Substitutions in a minibinder against a bacterial cupin protein

The target is a bacterial cupin type-2 domain-containing protein, or possibly one domain of it: MAEMRHAKVSELKVKHKSEQEGYEYYKRDFVPRGHADKSMVSIYEIPPLKAAYPYHYHIKNEETFYIISGEGILKTPDGERKVTAGDLLFFPADRNGAHKLVNTSAAETLVYIDFDVVHDLDVAVYPESDKIGIWGKDVNKVFRLGDEVDYYDGE

The starting design is a minibinder of 92 residues: KKKVKRMKLSKSSRRRLAKNLRKFAKKLAKEGSTPRRRALVKRSIKMTKLMMNNTDAAGEDGDPDAGADMADLQDLLALLQAVQAELERQAQ

Co-folded model of the target and the binder:
Amino acid sequence: MAEMRHAKVSELKVKHKSEQEGYEYYKRDFVPRGHADKSMVSIYEIPPLKAAYPYHYHIKNEETFYIISGEGILKTPDGERKVTAGDLLFFPADRNGAHKLVNTSAAETLVYIDFDVVHDLDVAVYPESDKIGIWGKDVNKVFRLGDEVDYYDGE
Amino acid sequence: KKKVKRMKLSKSSRRRLAKNLRKFAKKLAKEGSTPRRRALVKRSIKMTKLMMNNTDAAGEDGDPDAGADMADLQDLLALLQAVQAELERQAQ
Repeated sequence: MAEMRHAKVSELKVKHKSEQEGYEYYKRDFVPRGHADKSMVSIYEIPPLKAAYPYHYHIKNEETFYIISGEGILKTPDGERKVTAGDLLFFPADRNGAHKLVNTSAAETLVYIDFDVVHDLDVAVYPESDKIGIWGKDVNKVFRLGDEVDYYDGE
Repeated sequence: KKKVKRMKLSKSSRRRLAKNLRKFAKKLAKEGSTPRRRALVKRSIKMTKLMMNNTDAAGEDGDPDAGADMADLQDLLALLQAVQAELERQAQ
């Protein structure tokens, strides 16, 4: 049973990821995976000229961003648009929800809240790199789609 | 399997980024050197080179804007490198 939670953003633990050129974030989990049945809530800080994630969409999870401060370019199937503080962004759980958010400021941090409706099993699709990620209890891996095999191969 | 470093943003978005980087470079010409400012200039140079690669490697032969876009990015790169050199000089 999940409990009510109240915190100032400044009190949340910070996770930093910077393993790939072009991608970097500071993430503060308010409602982390496993804390609630259906929700994850995090605050992201994206350094100048970086993105948090590649262009992707989910099969099950739905995402909503609220831009707290800064500016960026949002890439979607319909094209690219500028986003600024106060913008709300909703990404449905299908190809129409594909997105990549890039901090286009040379000097300022892009800050947003990410509200996710989550599931025990999800698939992320990465159209620009021809990959899928399976995110579940027993499988937590990314595969190149070009490596498909016949059902009975190896049997 | 050559890894191509691509930004994968539209031409108009790359132009907006270039405008932001140029504005930043001009602002830094008026400011003192700090470790953060030197790091941001270095990052701006990397981004400019990435956009140059995208413009050059777009595979869109006959793009009427490609030559002008490349020239603008080359000018931006030179500006950023001049700012970088000045900030490094101030840090000595």

The site combines target strands, carrying E71, I73, E80, K100 and V102, with target loops that include Q20 to E24, P47 to A51 and T104 to A107. The binder meets it with a loop near its N-terminus and two helices. All structures and binding effects here are computed, and experiments would be needed to confirm them.

Each mutant is made from the running best, initially the starting design, and compared with it. Substitutions are always in the binder, and target residues are identified as such.

L17 in helix 1 rests against target T104, while K46 in helix 2 only grazes target E21. What does L17A+K46A do to affinity for the target?

Prediction: It lowers affinity sharply, and no reliable bound structure emerges. Alanine may leave a gap where leucine meets the target, though the two substitutions cannot be judged separately.

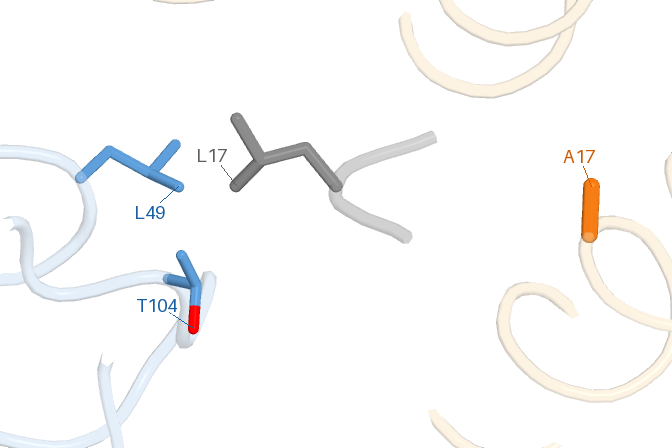
L17A is overlaid on the earlier pose near target L49 and T104, with the old side chain gray, the new one orange and target residues blue. In every panel, a dashed line is a polar contact in that particular model; the text follows the consensus of the predictions, so the two can differ.

S44 in helix 2 lightly brushes target L49 and A106, as K46 does target E21. If S44F+K46L were made, would binding suffer?

Prediction: Yes, it would suffer badly, and the binder's placement becomes uncertain. A phenyl ring may need more room than serine has beside these target loops, but K46L could also contribute.

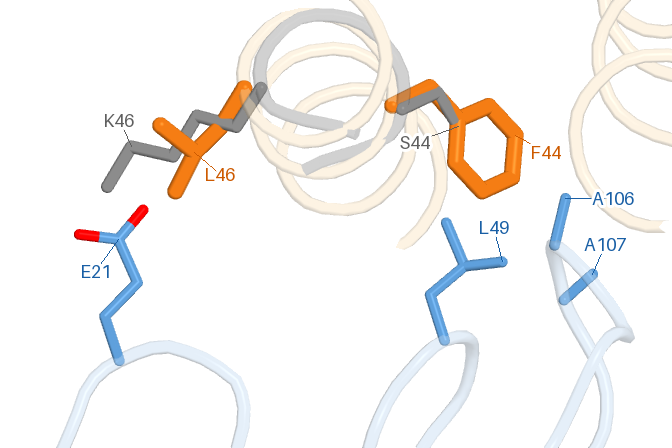
S44F+K46L is overlaid on the earlier pose beside target E21, L49, A106 and A107.

L9, in the binder's loop, makes only glancing contact with target I73 and E80. Does L9H sacrifice binding strength?

Prediction: Yes, a great deal, leaving no dependable model of the complex. Such faint contacts do not explain the loss. Perhaps leucine helps position the loop in a way the more polar histidine cannot.

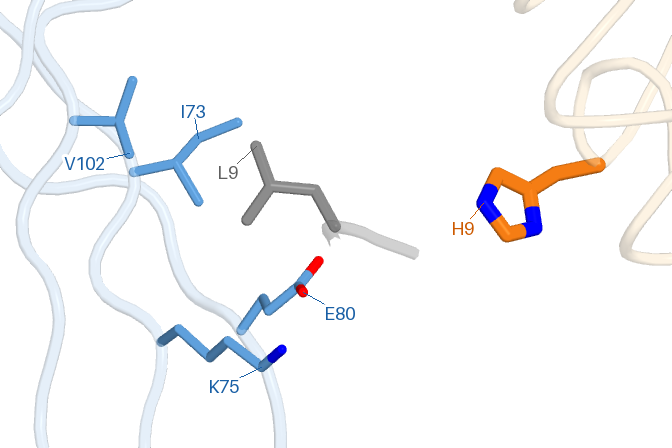
L9H is overlaid on the earlier pose near target I73, K75, E80 and V102.

L17 lies against target T104, and R36 in helix 2 hydrogen bonds to the backbone of target A107. By your best estimate, does L17F+R36Q strengthen, weaken or preserve binding?

Prediction: It weakens binding greatly, by this estimate, with no clear docking arrangement. The rigid ring may fit poorly, the shorter glutamine may miss the target backbone, or both.

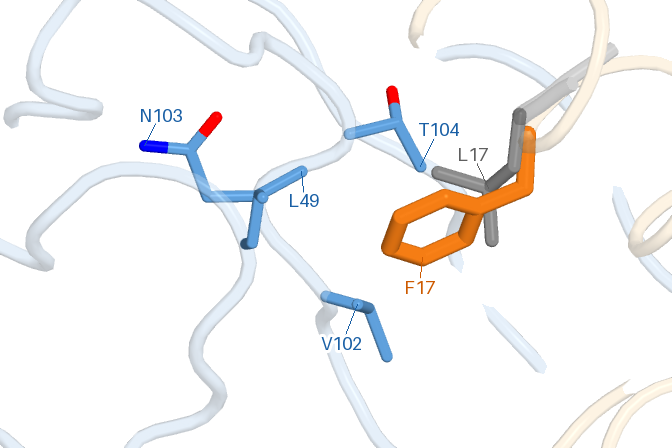
L17F is shown with target L49, V102, N103 and T104.

L40 in helix 2 nestles against target P48 and A107, while K46 skims target E21. How does the L40E+K46S mutant bind compared with the running best?

Prediction: It binds far more weakly and cannot be placed reliably. Putting a carboxylate against nonpolar proline and alanine is a plausible cost. However, every mutant that replaces K46 also fares badly, so a role for that lysine cannot be excluded.

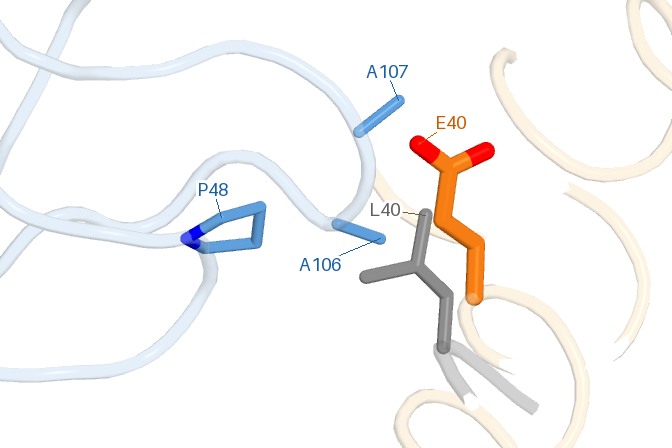
L40E is shown with target P48, A106 and A107.

Consider L17 on its own, with its contact to target T104. After L17M, does the binder hold the target more or less avidly?

Prediction: Apparently neither; binding looks about the same, and the starting design remains the running best. Methionine keeps the contact with target T104. Being flexible and close to leucine in size, it probably fills a space that alanine or phenylalanine would fit less well.

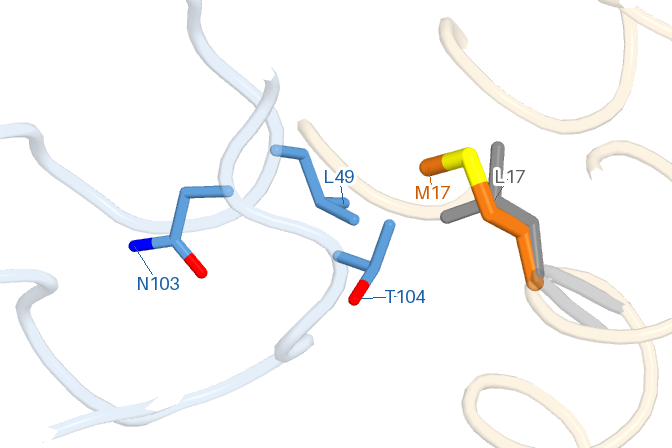
L17M is shown with target L49, N103 and T104.

S13 in helix 1 touches target I73 and hydrogen bonds to target E80. Can you tell me what S13A does to affinity?

Prediction: It lowers affinity steeply, and no trustworthy complex results. Alanine removes the hydroxyl that bonds to target E80, and it likely offers too little nonpolar surface to compensate.

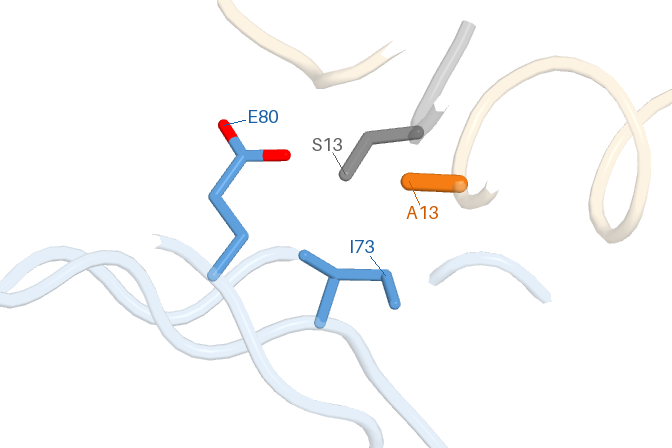
S13A is shown with target I73 and E80.

M7 in the binder's loop just reaches target K100. R43 in helix 2 hydrogen bonds to the backbone of target P48 and lies along target L49 and K50, close to that lysine's positive charge. If M7Q+R43Y were made, would binding suffer?

Prediction: Yes, severely, with the bound arrangement left unresolved. Tyrosine would remove the charge repulsion, but its ring may suit the site poorly, or the loop may need a nonpolar residue at position 7. Either substitution could be responsible.

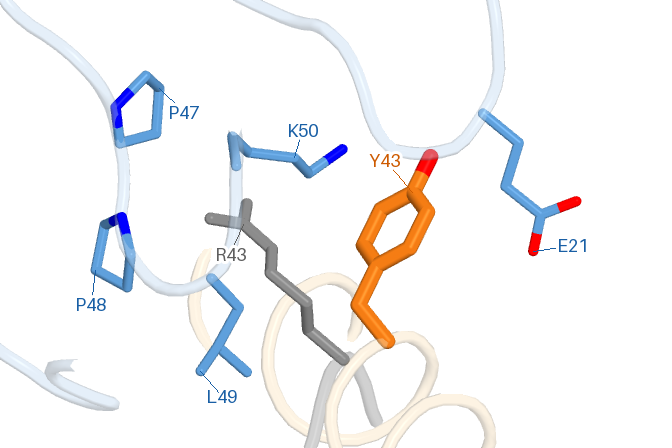
R43Y is shown with target E21, P47, P48, L49 and K50.

The small S44 has only marginal contact with target L49 and A106. Does S44Y sacrifice binding strength?

Prediction: Yes, much strength is lost, and the binder finds no convincing position. Here the aromatic substitution stands alone. Together with the mutant containing S44F, it suggests that light contact at this position does not mean there is room for a ring.

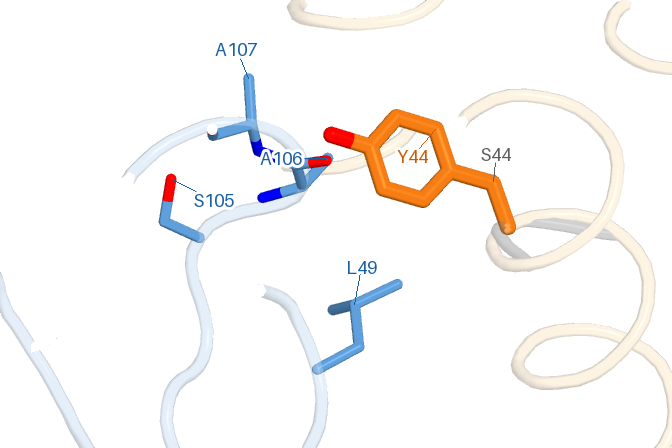
S44Y is overlaid on the earlier pose near target L49, S105, A106 and A107.

L21 in helix 1 presses against target L49. Would you estimate that L21I strengthens, weakens or preserves binding?

Prediction: It strengthens binding, and L21I is carried forward into the running best. I21 still meets target L49, while binder L40 loses its contact with target A107. These contacts do not account for the gain, though isoleucine's different branching may give a better local fit.

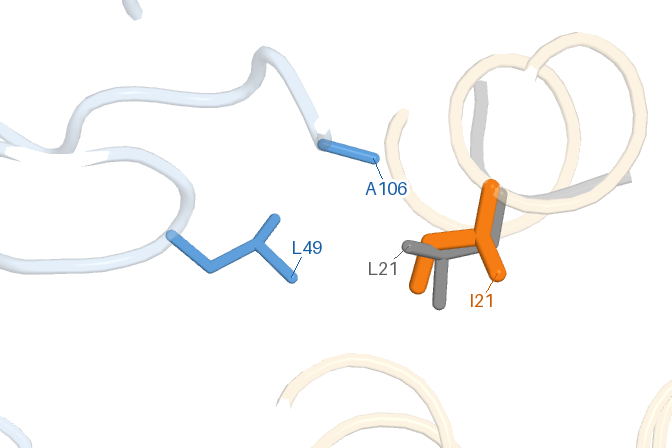
L21I is shown with target L49 and A106.

In helix 1, S13 touches target I73 and hydrogen bonds to target E80, and L17 sits a turn away against target T104. How would you describe the binding of S13I+L17M relative to the running best?

Prediction: It binds more tightly, and both substitutions are kept alongside L21I. I13 contacts target I73, E80 and V102, and M17 spans target L49 and T104. Binder M7 also settles against target G22, Y23 and A51. The serine's hydrogen bond disappears, as do those from the backbones of binder K8 and S10 to target K75 and E80, respectively, and from binder N20 to target E71.

Broader nonpolar packing seems to outweigh these losses, a compensation that alanine at position 13 could not offer. The earlier neutral result for L17M points toward S13I, but that comparison lacks I21, and the pair may act together.

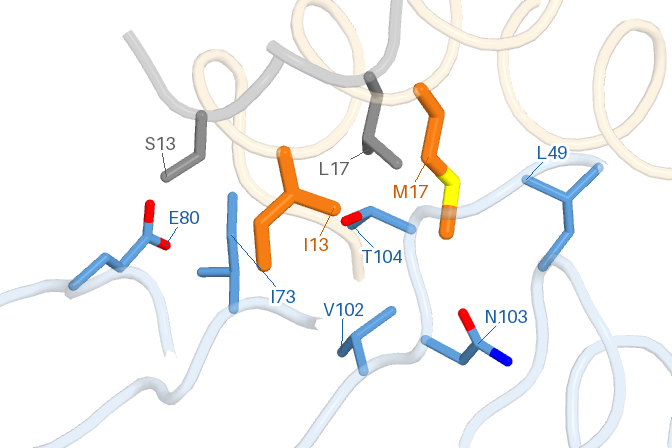
S13I+L17M is shown with target L49, I73, E80, V102, N103 and T104.

S12 in helix 1 now hydrogen bonds to target E80. After S12T, is the target bound more or less avidly?

Prediction: Neither, it seems, and S12T is not kept. Threonine retains the bond and adds packing against target E80. Binder R43 gains contact with target P48, while binder M7 and K8 lose packing against target A51 and E128, respectively. The gains and losses may roughly cancel.

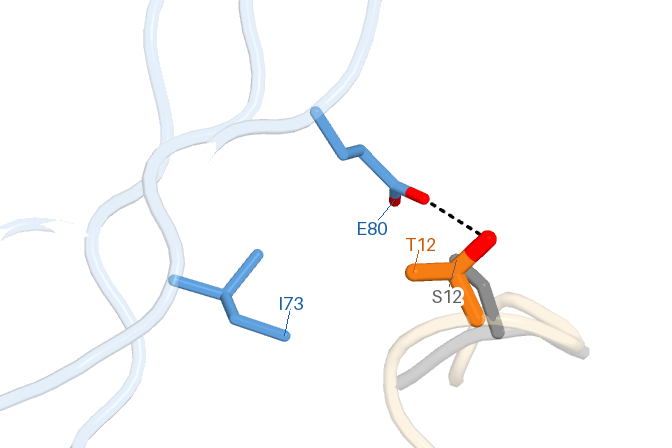
S12T is shown with target I73 and E80.

Neither R6 in the binder's loop nor N53 in helix 2 has a lasting contact with the target. What does R6G+N53R do to affinity?

Prediction: It raises affinity, and both substitutions join the running best. R53 forms a salt bridge with target E21, and G6 lightly brushes target Q20 and E21. The backbone of binder M7 gains a hydrogen bond to the backbone of target E21, and binder R43 comes against target P48. Arginine supplies reach and a complementary charge, while glycine may let the loop approach more closely. Neither can be credited alone.

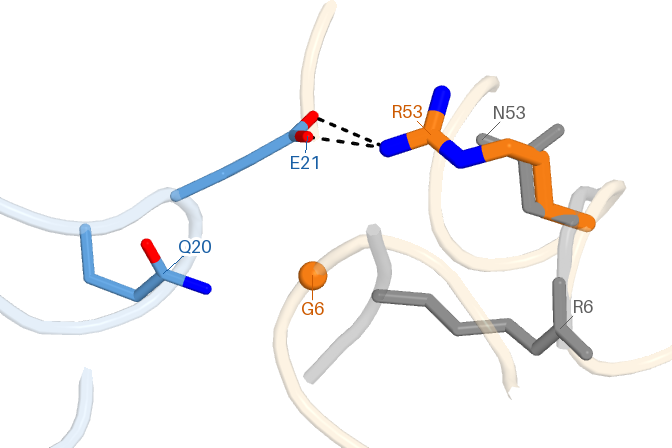
R6G+N53R is shown with target Q20 and E21.

Besides its backbone bond to target E21, M7 now lies among target G22, Y23, A51 and K100. N20 in helix 1 hydrogen bonds to the backbone of target T104. Would binding suffer if M7W+N20L were made?

Prediction: Yes, it would suffer heavily, and no credible bound structure remains. Tryptophan may overfill the space around methionine, and leucine cannot make asparagine's side-chain hydrogen bond. Their separate costs are unknown.

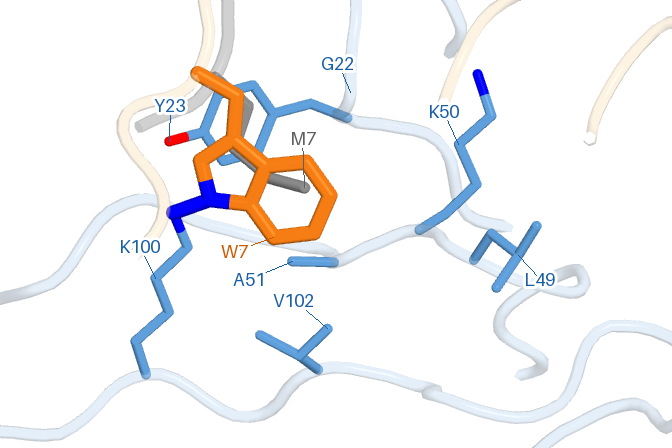
M7W is shown with target G22, Y23, L49, K50, A51, K100 and V102.

I13 fits against target I73, E80 and V102. Does I13V sacrifice binding strength?

Prediction: No, strength is roughly preserved, and the running best keeps I13. Valine retains only the contact with target I73, and binder R16 now lies near the like charge of target K82. A branched nonpolar side chain against target I73 may be enough in this setting.

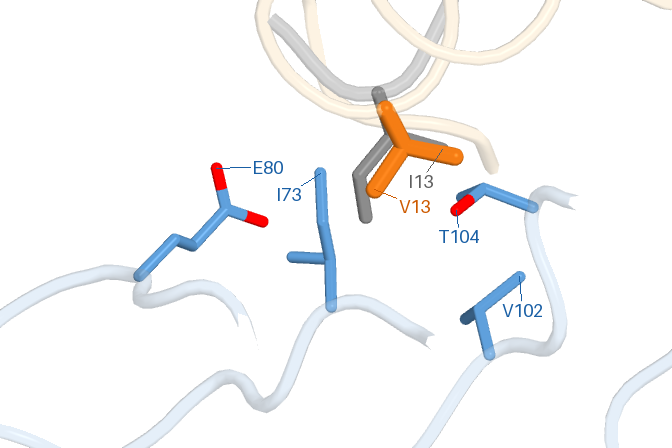
I13V is shown with target I73, E80, V102 and T104.

R16 in helix 1 leans on target I73 and T104. R43 now forms a salt bridge with target E24 and touches target P48, still near the positive target K50. What is your best estimate of whether R16Y+R43E strengthens, weakens or preserves binding?

Prediction: It roughly preserves binding, and the pair is not carried forward. Y16 contacts target I73, K82 and T104, while E43 forms a salt bridge with target K50 in place of arginine's contacts. Binder I13 loses touch with target V102. With opposite target charges nearby, position 43 may simply trade one partner for another, though the substitutions could also offset each other.

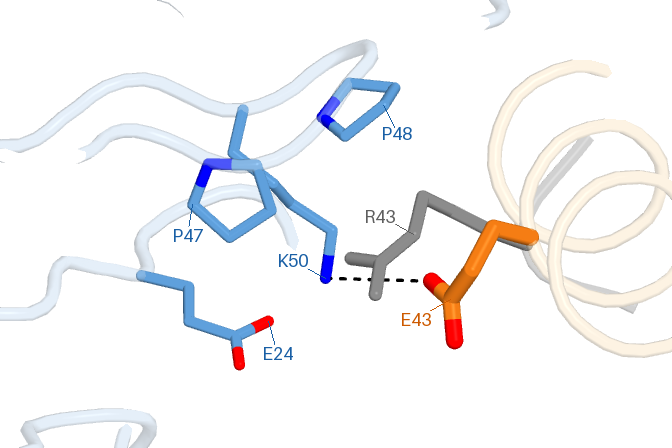
R43E is shown with target E24, P47, P48 and K50.

The best design overall carries R6G+S13I+L17M+L21I+N53R and is predicted to bind far better than the start, with a confidently modelled interface: KKKVKGMKLSKSIRRRMAKNIRKFAKKLAKEGSTPRRRALVKRSIKMTKLMMRNTDAAGEDGDPDAGADMADLQDLLALLQAVQAELERQAQ

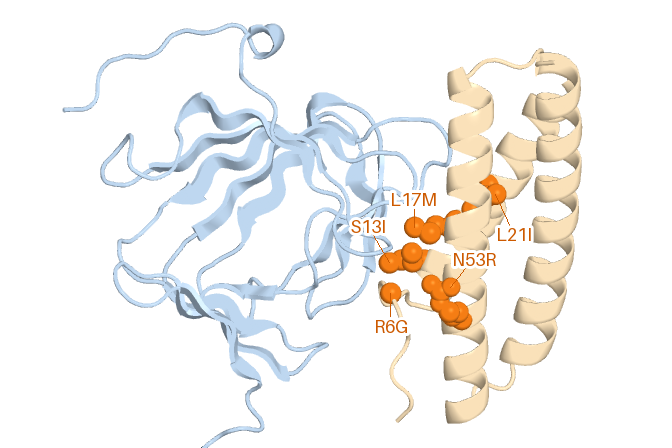
The final complex is shown with the target pale blue, the binder pale orange and the side chains that differ from the start as orange spheres.

For this target, the predictions favor a central patch of medium-sized nonpolar side chains. That means isoleucine or valine at binder position 13 against target I73, methionine or leucine at 17 against target T104, and isoleucine at 21 against target L49. Binder M7 extends the patch toward target Y23 and A51, while binder F24, L40 and M47 cover the target loops around P48, L49 and A107.

Around that patch, the favored design has hydroxyls at binder positions 10 and 12 for target E80, and binder N20 and R36 for the target backbone. It pairs glycine at 6 with arginine at 53 near target E21. Position 43 appears able to use either charge.

The predictions argue against alanine at binder position 13, histidine at 9 and aromatic rings at 44. With less certainty, because the substitutions come in pairs, they also discourage alanine or phenylalanine at 17, glutamine or tryptophan at 7, glutamate at 40, tyrosine at 43, and giving up N20, R36 or K46.